The site on this Legionella longbeachae response regulator posed a problem of mixed chemistry: leucine, isoleucine and aromatic side chains from helices and loops lay among charged and polar groups. A nanobody had to cover the hydrophobic surface without stranding those groups away from water.

Target: MSLQFDRKNRNSTEENIVLSKNTSFAELRILIVDDNPDIIDSLSMLLRCWDVKVQAFNNGTSALTALDEFYPHIVLLDMGIPDIDGCNVAEKIRQNLQYASIKLVALTGWNQETDRVKSKASGFNEHLAKPVDISDLCKLLNKLIIE

Starting nanobody: QVQLVESGGGPVEAGGSLRLSCAASGRTYRNQAFAWFRQAPGKEREFLSVLRWSSGTTSIADSVKGRFTMSRDPAKITVYLQMNGLKPEDTAVYYCAAIFFPPPDGVVEEDEVNDWGQGTQVTVSS

Structure prediction before any mutation:
Amino acid sequence: MSLQFDRKNRNSTEENIVLSKNTSFAELRILIVDDNPDIIDSLSMLLRCWDVKVQAFNNGTSALTALDEFYPHIVLLDMGIPDIDGCNVAEKIRQNLQYASIKLVALTGWNQETDRVKSKASGFNEHLAKPVDISDLCKLLNKLIIE
Amino acid sequence: QVQLVESGGGPVEAGGSLRLSCAASGRTYRNQAFAWFRQAPGKEREFLSVLRWSSGTTSIADSVKGRFTMSRDPAKITVYLQMNGLKPEDTAVYYCAAIFFPPPDGVVEEDEVNDWGQGTQVTVSS
């Protein structure tokens, strides 16, 4: 918080202290990686309605490059992105200790058990089937920010 | 993690009113929601109301519409449940809930809740 809680006399100082405590909200950052622009647009709009900072990329290479600058808490990663297999992207993330806290969510059009086993082995925390149900997304995100 | 402390419960005669409070502290998000649930003895937890913090917009369950209203204090992260026309059937433990990603339809399921309060007892005598 800036030194703004000292900008005014009593009102600014006391209200800034109280208002800073009462209005100090956490910032959540989510990265979307999906080559379908309709999915990017719809997820980005929904997440921004929840006051989430969002970046989206249509390929794994650009997403990996962005991690240091954006520092996402959660990555929603399409398994079928065109340049790098989603599992390989997840493995690259998990190999780098600075990204250990990132929660990885696999987005897939396939709901088969073998895909879930492979995604967990690659370091994904959760798995969502496409098309993404808003209720399922809400439940998942609420679960993930606890841990 | 959000810490939620409910207060304002207690005994009340039928037809009376109570205002429950839920004070939130810890990590909060501007667009999160807060909800009230209740659990009567031997029953499952029942959704009552949800409030979206940033807008103050509320939804209320049909079972209590017209009698219960939810509100907030913007100066502190506190939400309220005003309960009027209380009936013995309203006897329950009342729980405050925090939801970081509230569903858009204005109804909250238990597995969508991020954090729960400890609950406050409301007992309505006939």
């Amino acid at each position: 918080m800036s030194l703004q809680f000292d900008r005014k006399n009593r009102n600014s100082t006391e209200e800034n202290i109280v208002l800073s405590k009462n209005t100090s909200f956490a910032e959540l950052r989510i990265l979307i990686v999906d080559d379908n622009p309709d999915i990017i647009d719809s997820l980005s709009m929904l997440l921004r309605c929840w006051d989430v900072k969002v970046q989206a990329f249509n390929n794994g290479t650009s997403a990996l490059t962005a991690l240091d600058e954006f520092y996402p808490h959660i990555v929603l990663l399409d398994m079928g992105i065109p340049d790098i297999d989603g599992c390989n992207v997840a493995e690259k993330i998990r190999q780098n200790l600075q990204y250990a806290s990132i929660k990885l969510v696999a987005l897939t059009g396939w709901n088969q058990e073998t895909d879930r086993v492979k995604s967990k082995a690659s370091g994904f925390n959760e798995h969502l089937a496409k098309p993404v149900d808003i209720s399922d997304l809400c439940k998942l995100l609420n679960k993930l920010i606890i841990e | 993690q959000v810490q939620l402390v409910e207060s304002g419960g207690g005994p009340v005669e039928a037809g009376g009113s109570l205002r429950l409070s839920c004070a939130a502290s810890g990590r909060t998000y501007r667009n999160q929601a807060f909800a009230w649930f209740r659990q009567a003895p031997g029953k499952e937890r029942e959704f009552l109301s949800v409030l979206r913090w940033s807008s103050g917009t509320t939804s209320i369950a049909d079972s209590v519409k017209g009698r219960f209203t939810m509100s907030r204090d913007p100066a502190k992260i506190t939400v309220y449940l005003q309960m009027n026309g209380l009936k013995p059937e309203d006897t329950a433990v009342y729980y405050c809930a925090a939801i970081f990603f509230p569903p858009p339809d204005g109804v909250v399921e238990e597995d969508e809740v991020n954090d729960w309060g400890q609950g406050t007892q409301v007992t309505v005598s006939s």

All structures were modeled, and the effects on binding are estimates that no experiment has tested. Numbering is sequential along each chain, with no antibody scheme applied. Mutations were always in the binder, each mutant being made from the reference, the best design so far.

## Mutant 1: P104Y, N114K

This CDR3 pair was predicted to underperform the starting reference by far. P104 had packed on target I134, while N114 had touched target I146 and hydrogen-bonded to the N142 backbone. No reliable pose emerged, so neither the bulky ring nor the new charge could be singled out.

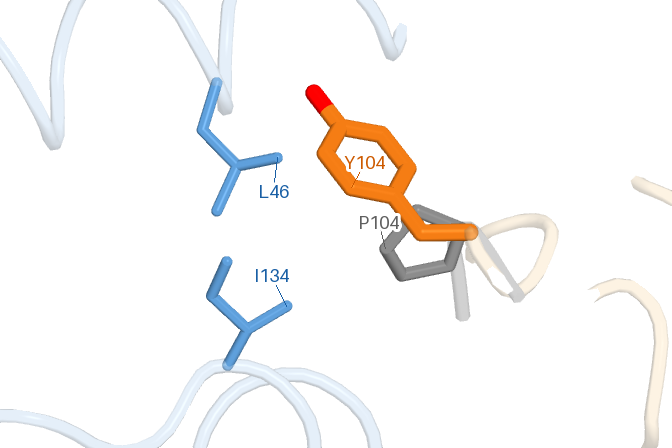
P104Y laid onto the reference pose near L46 and I134, with the old side chain gray, the new orange and target residues blue. These views use one predicted model apiece and draw its polar contacts as dashes; the text follows the consensus of the predictions, so the two can differ.

## Mutant 2: T28I, N114V

Next to the reference, this mutant was predicted to bind better, and both mutations were kept. In CDR1, I28 retained threonine's contacts with target F25 and A26, adding packing on T23 and a backbone hydrogen bond with S24. V114 gave up the hydrogen bond but stayed on target I146. Extra hydrophobic contact plausibly helped, at either position or both.

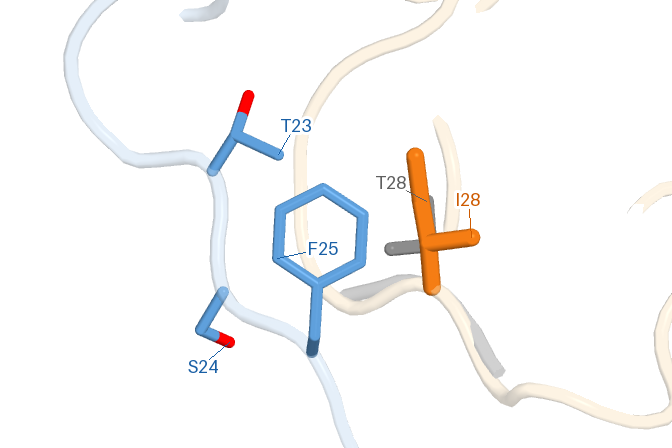
T28I beside target T23, S24 and F25, with the old binder laid onto the new pose.

## Mutant 3: Y29G, F101I, P104I

Computed binding for this trio fell far below the reference, with no dependable pose. Y29 had covered target A26, E27 and L28; F101 had nestled among target L28, W50, V52, C138 and L141; P104 had only grazed I134. Removing both aromatic rings probably sacrificed substantial packing.

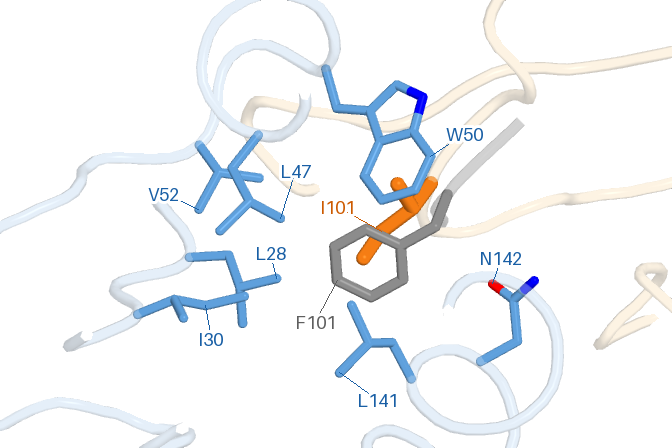
F101I laid onto the reference pose among target L28, W50, V52 and L141.

## Mutant 4: P102L

P102L was predicted to underperform the reference by a wide margin and gave no trustworthy pose. This CDR3 proline had merely brushed target W50 and C138, so its contacts did not explain the loss. It may have held this version of the loop in shape.

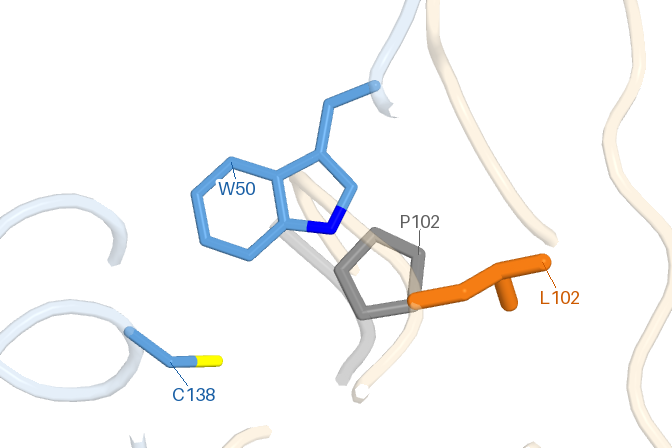
P102L laid onto the reference pose beside target W50 and C138.

## Mutant 5: N31P, P102L, E112F

This mutant was expected to bind better than the reference, and all three mutations were carried forward. The pose shifted. Position 31 in CDR1 traded target L28, D51 and V52 for F25, and the L102 backbone hydrogen-bonded to target W50. Where E112 had grazed target K139 and N142, F112 packed on S135, C138 and K139 and made a backbone hydrogen bond to N142. The CDR1 bonds to target S24 disappeared.

A phenyl ring could plausibly cover the cysteine and the lysine's hydrocarbon stem better than a carboxylate, though its share was not isolated. The effect of P102L evidently depended on its companions.

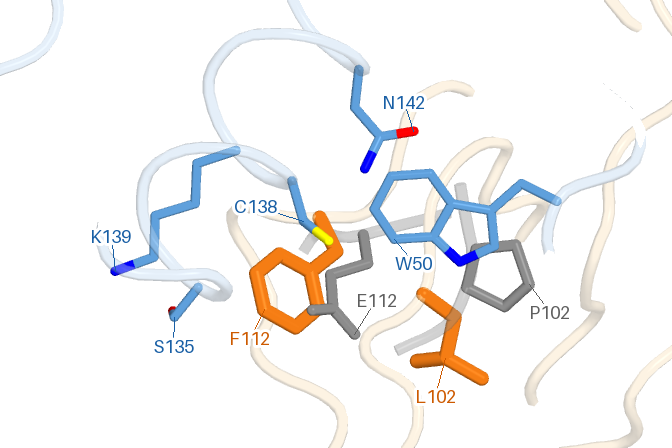
E112F and P102L with target W50, S135, C138, K139 and N142.

## Mutant 6: R27I, F101W

Modeled binding for this pair was far worse than for the reference. I27 packed on target F25, which arginine had barely reached. W101 kept most of phenylalanine's contacts, exchanging target I145 for V52, while the pose moved and binder Y29 left target E27. The larger ring may have wedged the binder out of position, but the contacts did not settle the cause.

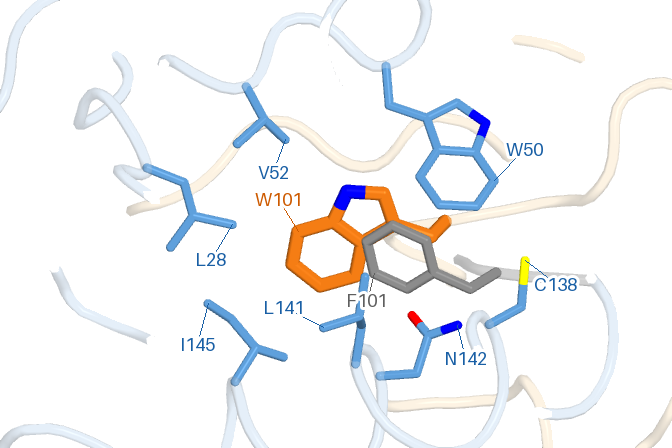
F101W among target L28, W50, V52, L141 and I145.

## Mutant 7: Y29Q

Y29Q was predicted to roughly match the reference and was not kept. Tyrosine had packed on target A26, E27, L28, H73 and I145 and hydrogen-bonded to H73. In a shifted pose, glutamine packed only on F25 and I145, and binder I28 lost its backbone bond with target A26. The contacts did not explain why this cost so little.

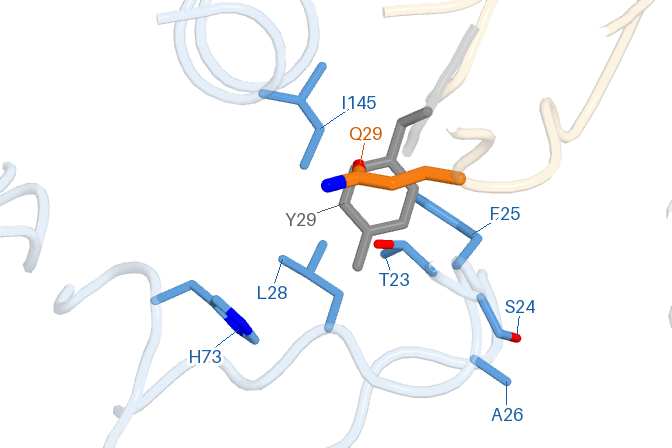
Y29Q near target F25, A26, L28, H73 and I145.

## Mutant 8: E109D

Next to the reference, E109D was expected to bind about equally well, so glutamate stayed. The shorter CDR3 acid lost a hydrogen bond to target S135 but preserved the salt bridge with K139, suggesting that charge mattered more than reach.

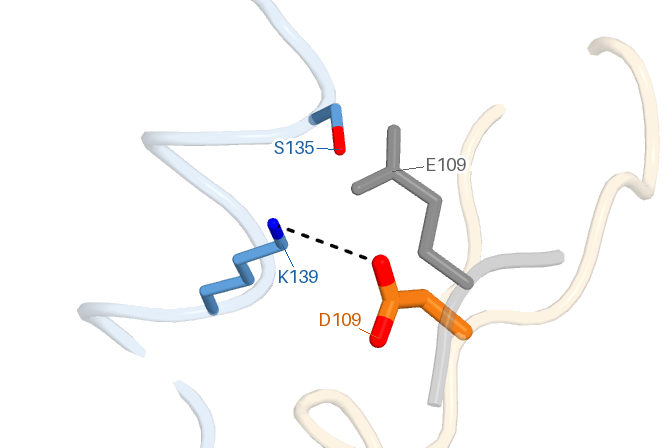
E109D beside target S135 and K139.

## Mutant 9: R27L

Computed binding for R27L surpassed the reference, and leucine was adopted. Arginine had only skimmed target F25 and A26; leucine packed on F25 as the pose adjusted. A nonpolar side chain presumably suited that aromatic ring better than a flexible, charged one.

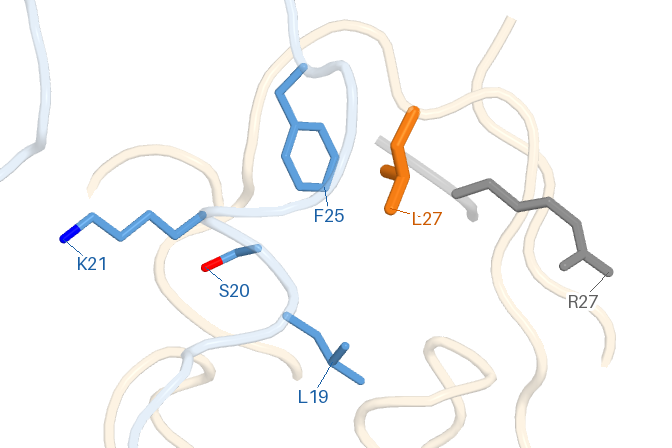
R27L near target L19, S20, K21 and F25.

## Mutant 10: F101D, P103D

This pair was predicted to fall far short of the reference, and no credible pose was found. F101 had filled the hollow around target W50 and L141, and P103 had rested on target I134 and C138. Carboxylates are costly to strip of water, which probably made them poor occupants of these nonpolar sites.

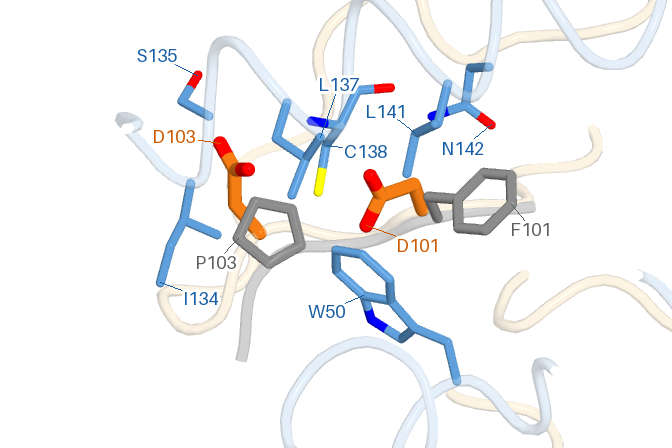
F101D and P103D laid onto the reference pose near target W50, I134, C138 and L141.

## Mutant 11: L27R, V114N

With these two reversions, predicted binding was far weaker than the reference's. In a shifted pose, R27 again only brushed target F25. N114 regained its hydrogen bond to the target N142 backbone and still packed on I146, but that did not compensate. Mutant 9 implicated arginine in at least part of the loss; asparagine's share was unclear.

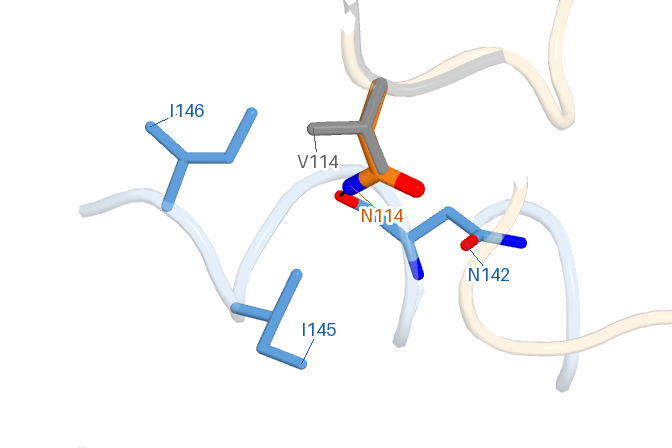
V114N beside target N142, I145 and I146.

## Mutant 12: L27D, Y29T

Modeled binding for this pair was far poorer than for the reference. D27 left target F25 and found no stable partner, while T29 abandoned tyrosine's contacts and grazed target N22 and T23. The pose moved, breaking the backbone bonds to target A26 and W50 and binder R30's salt bridge with target D51. A charge at 27 again looked unsuitable, though threonine may have contributed.

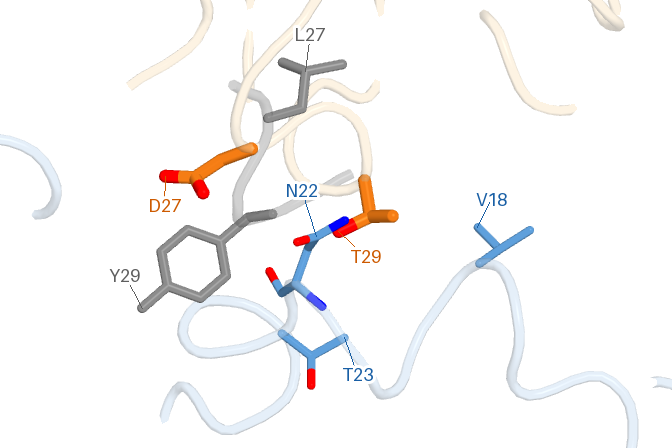
Y29T and L27D near target V18, N22 and T23, with the old binder laid onto the new pose.

## Mutant 13: L27I, F101I, D111I

This trio was predicted to trail the reference by far, without a convincing pose. L27 had packed on target F25, and D111, in CDR3, on target K139. As in mutant 3, isoleucine may have been unable to replace the flat F101 ring against target W50, but it was never tested alone.

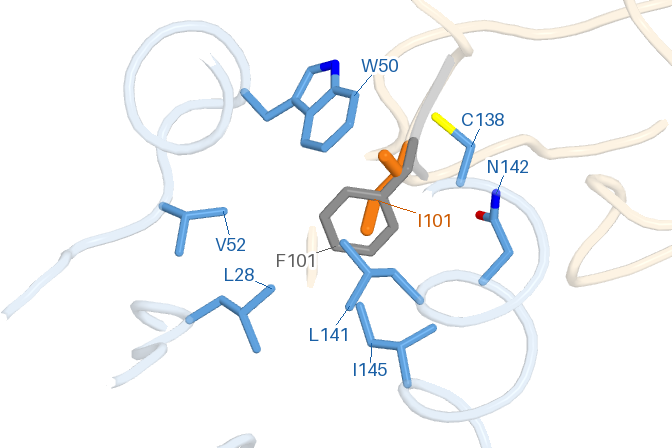
F101I laid onto the reference pose among target L28, W50, C138, L141 and I145.

## Mutant 14: Y29W, F112M

This mutant was expected to bind about as well as the reference, which was retained. W29 covered much the same surface as tyrosine, hydrogen-bonding to the target I145 backbone instead of H73. M112 kept target S135 and the backbone bond to N142 but lost C138 and K139. Both positions seemed to accept another large, mostly nonpolar residue.

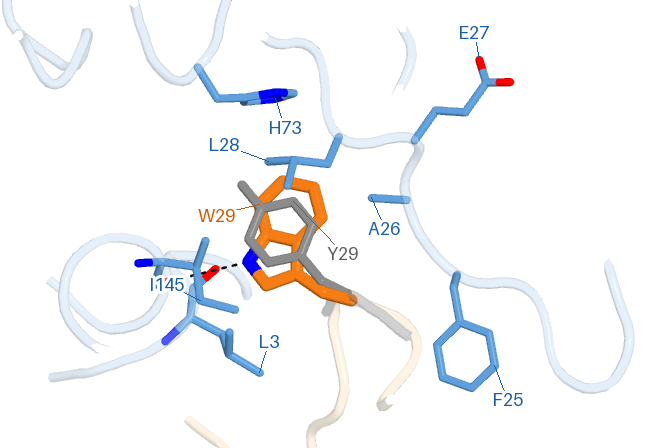
Y29W near target A26, E27, L28, H73 and I145, with the old binder laid onto the new pose.

## Mutant 15: I28V, F112M

Computed binding for this pair was about level with the reference, and neither mutation was kept. V28 preserved the bond with target A26, as might be expected of a backbone contact. M112 packed on target S135 and K139 and still bonded to N142, again suggesting that the ring was replaceable.

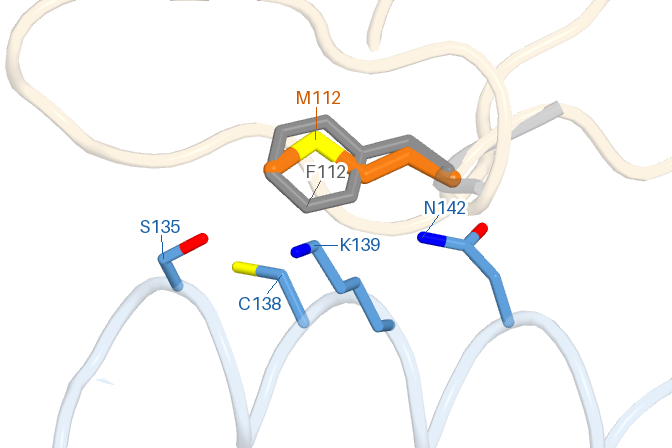
F112M with target S135, C138, K139 and N142.

## Mutant 16: I28M, Y29R, E109N

This set was predicted to underperform the reference. M28 lost the backbone bond with target A26 and only grazed S24, R29 kept just target L28, and neutral N109 let go of target S135 and K139. The shifted pose also broke binder R30's bridge to target D51. Losing both salt bridges may have mattered, though no mutation was isolated.

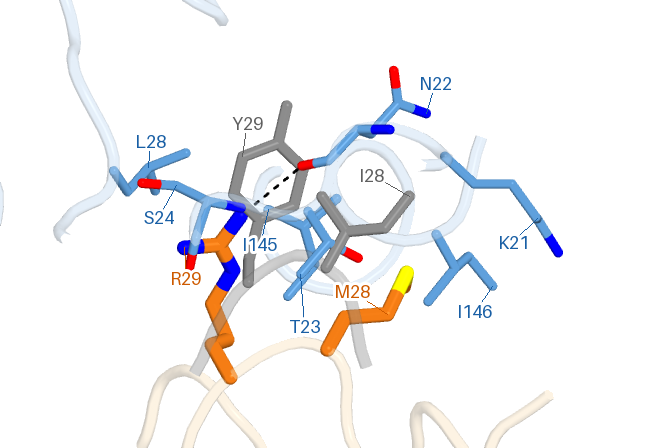
Y29R and I28M near target S24, L28, I145 and I146.

## What the predictions favored

The best design was mutant 9, carrying R27L, T28I, N31P, P102L, E112F and N114V. Its interface was modeled confidently, and it was predicted to bind far better than the start.

Final nanobody: QVQLVESGGGPVEAGGSLRLSCAASGLIYRPQAFAWFRQAPGKEREFLSVLRWSSGTTSIADSVKGRFTMSRDPAKITVYLQMNGLKPEDTAVYYCAAIFFLPPDGVVEEDFVVDWGQGTQVTVSS

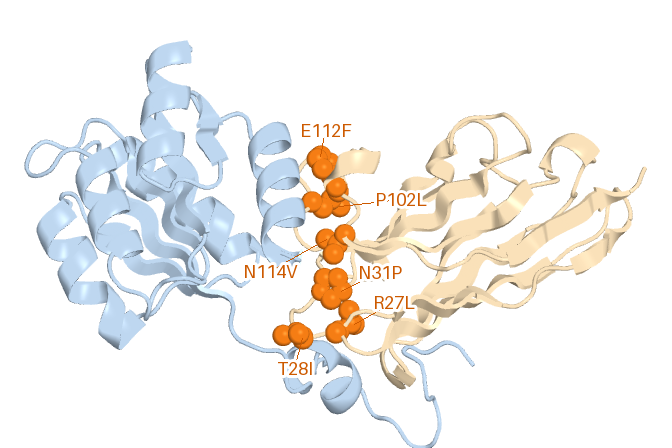
The final complex, with the target pale blue, the binder pale orange and side chains differing from the start as orange spheres.

The predictions favored phenylalanine at binder 101, set among target L28, W50, C138, L141 and I145; every mutant replacing it fared far worse, though all carried other mutations. Around it they favored nonpolar side chains: leucine at 27 on target F25, phenylalanine or methionine at 112 by S135, and, less certainly, valine at 114 on I146. Isoleucine or valine served at 28, while 29 tolerated tyrosine, tryptophan or glutamine.

The favored designs also kept backbone hydrogen bonds to target A26, W50 and N142, an acid at 109 facing K139, and R30 facing D51. The models argued against charges at 27, acids at 101 and 103 together, and replacing the CDR3 prolines casually, since leucine at 102 helped form a better design only alongside N31P and E112F.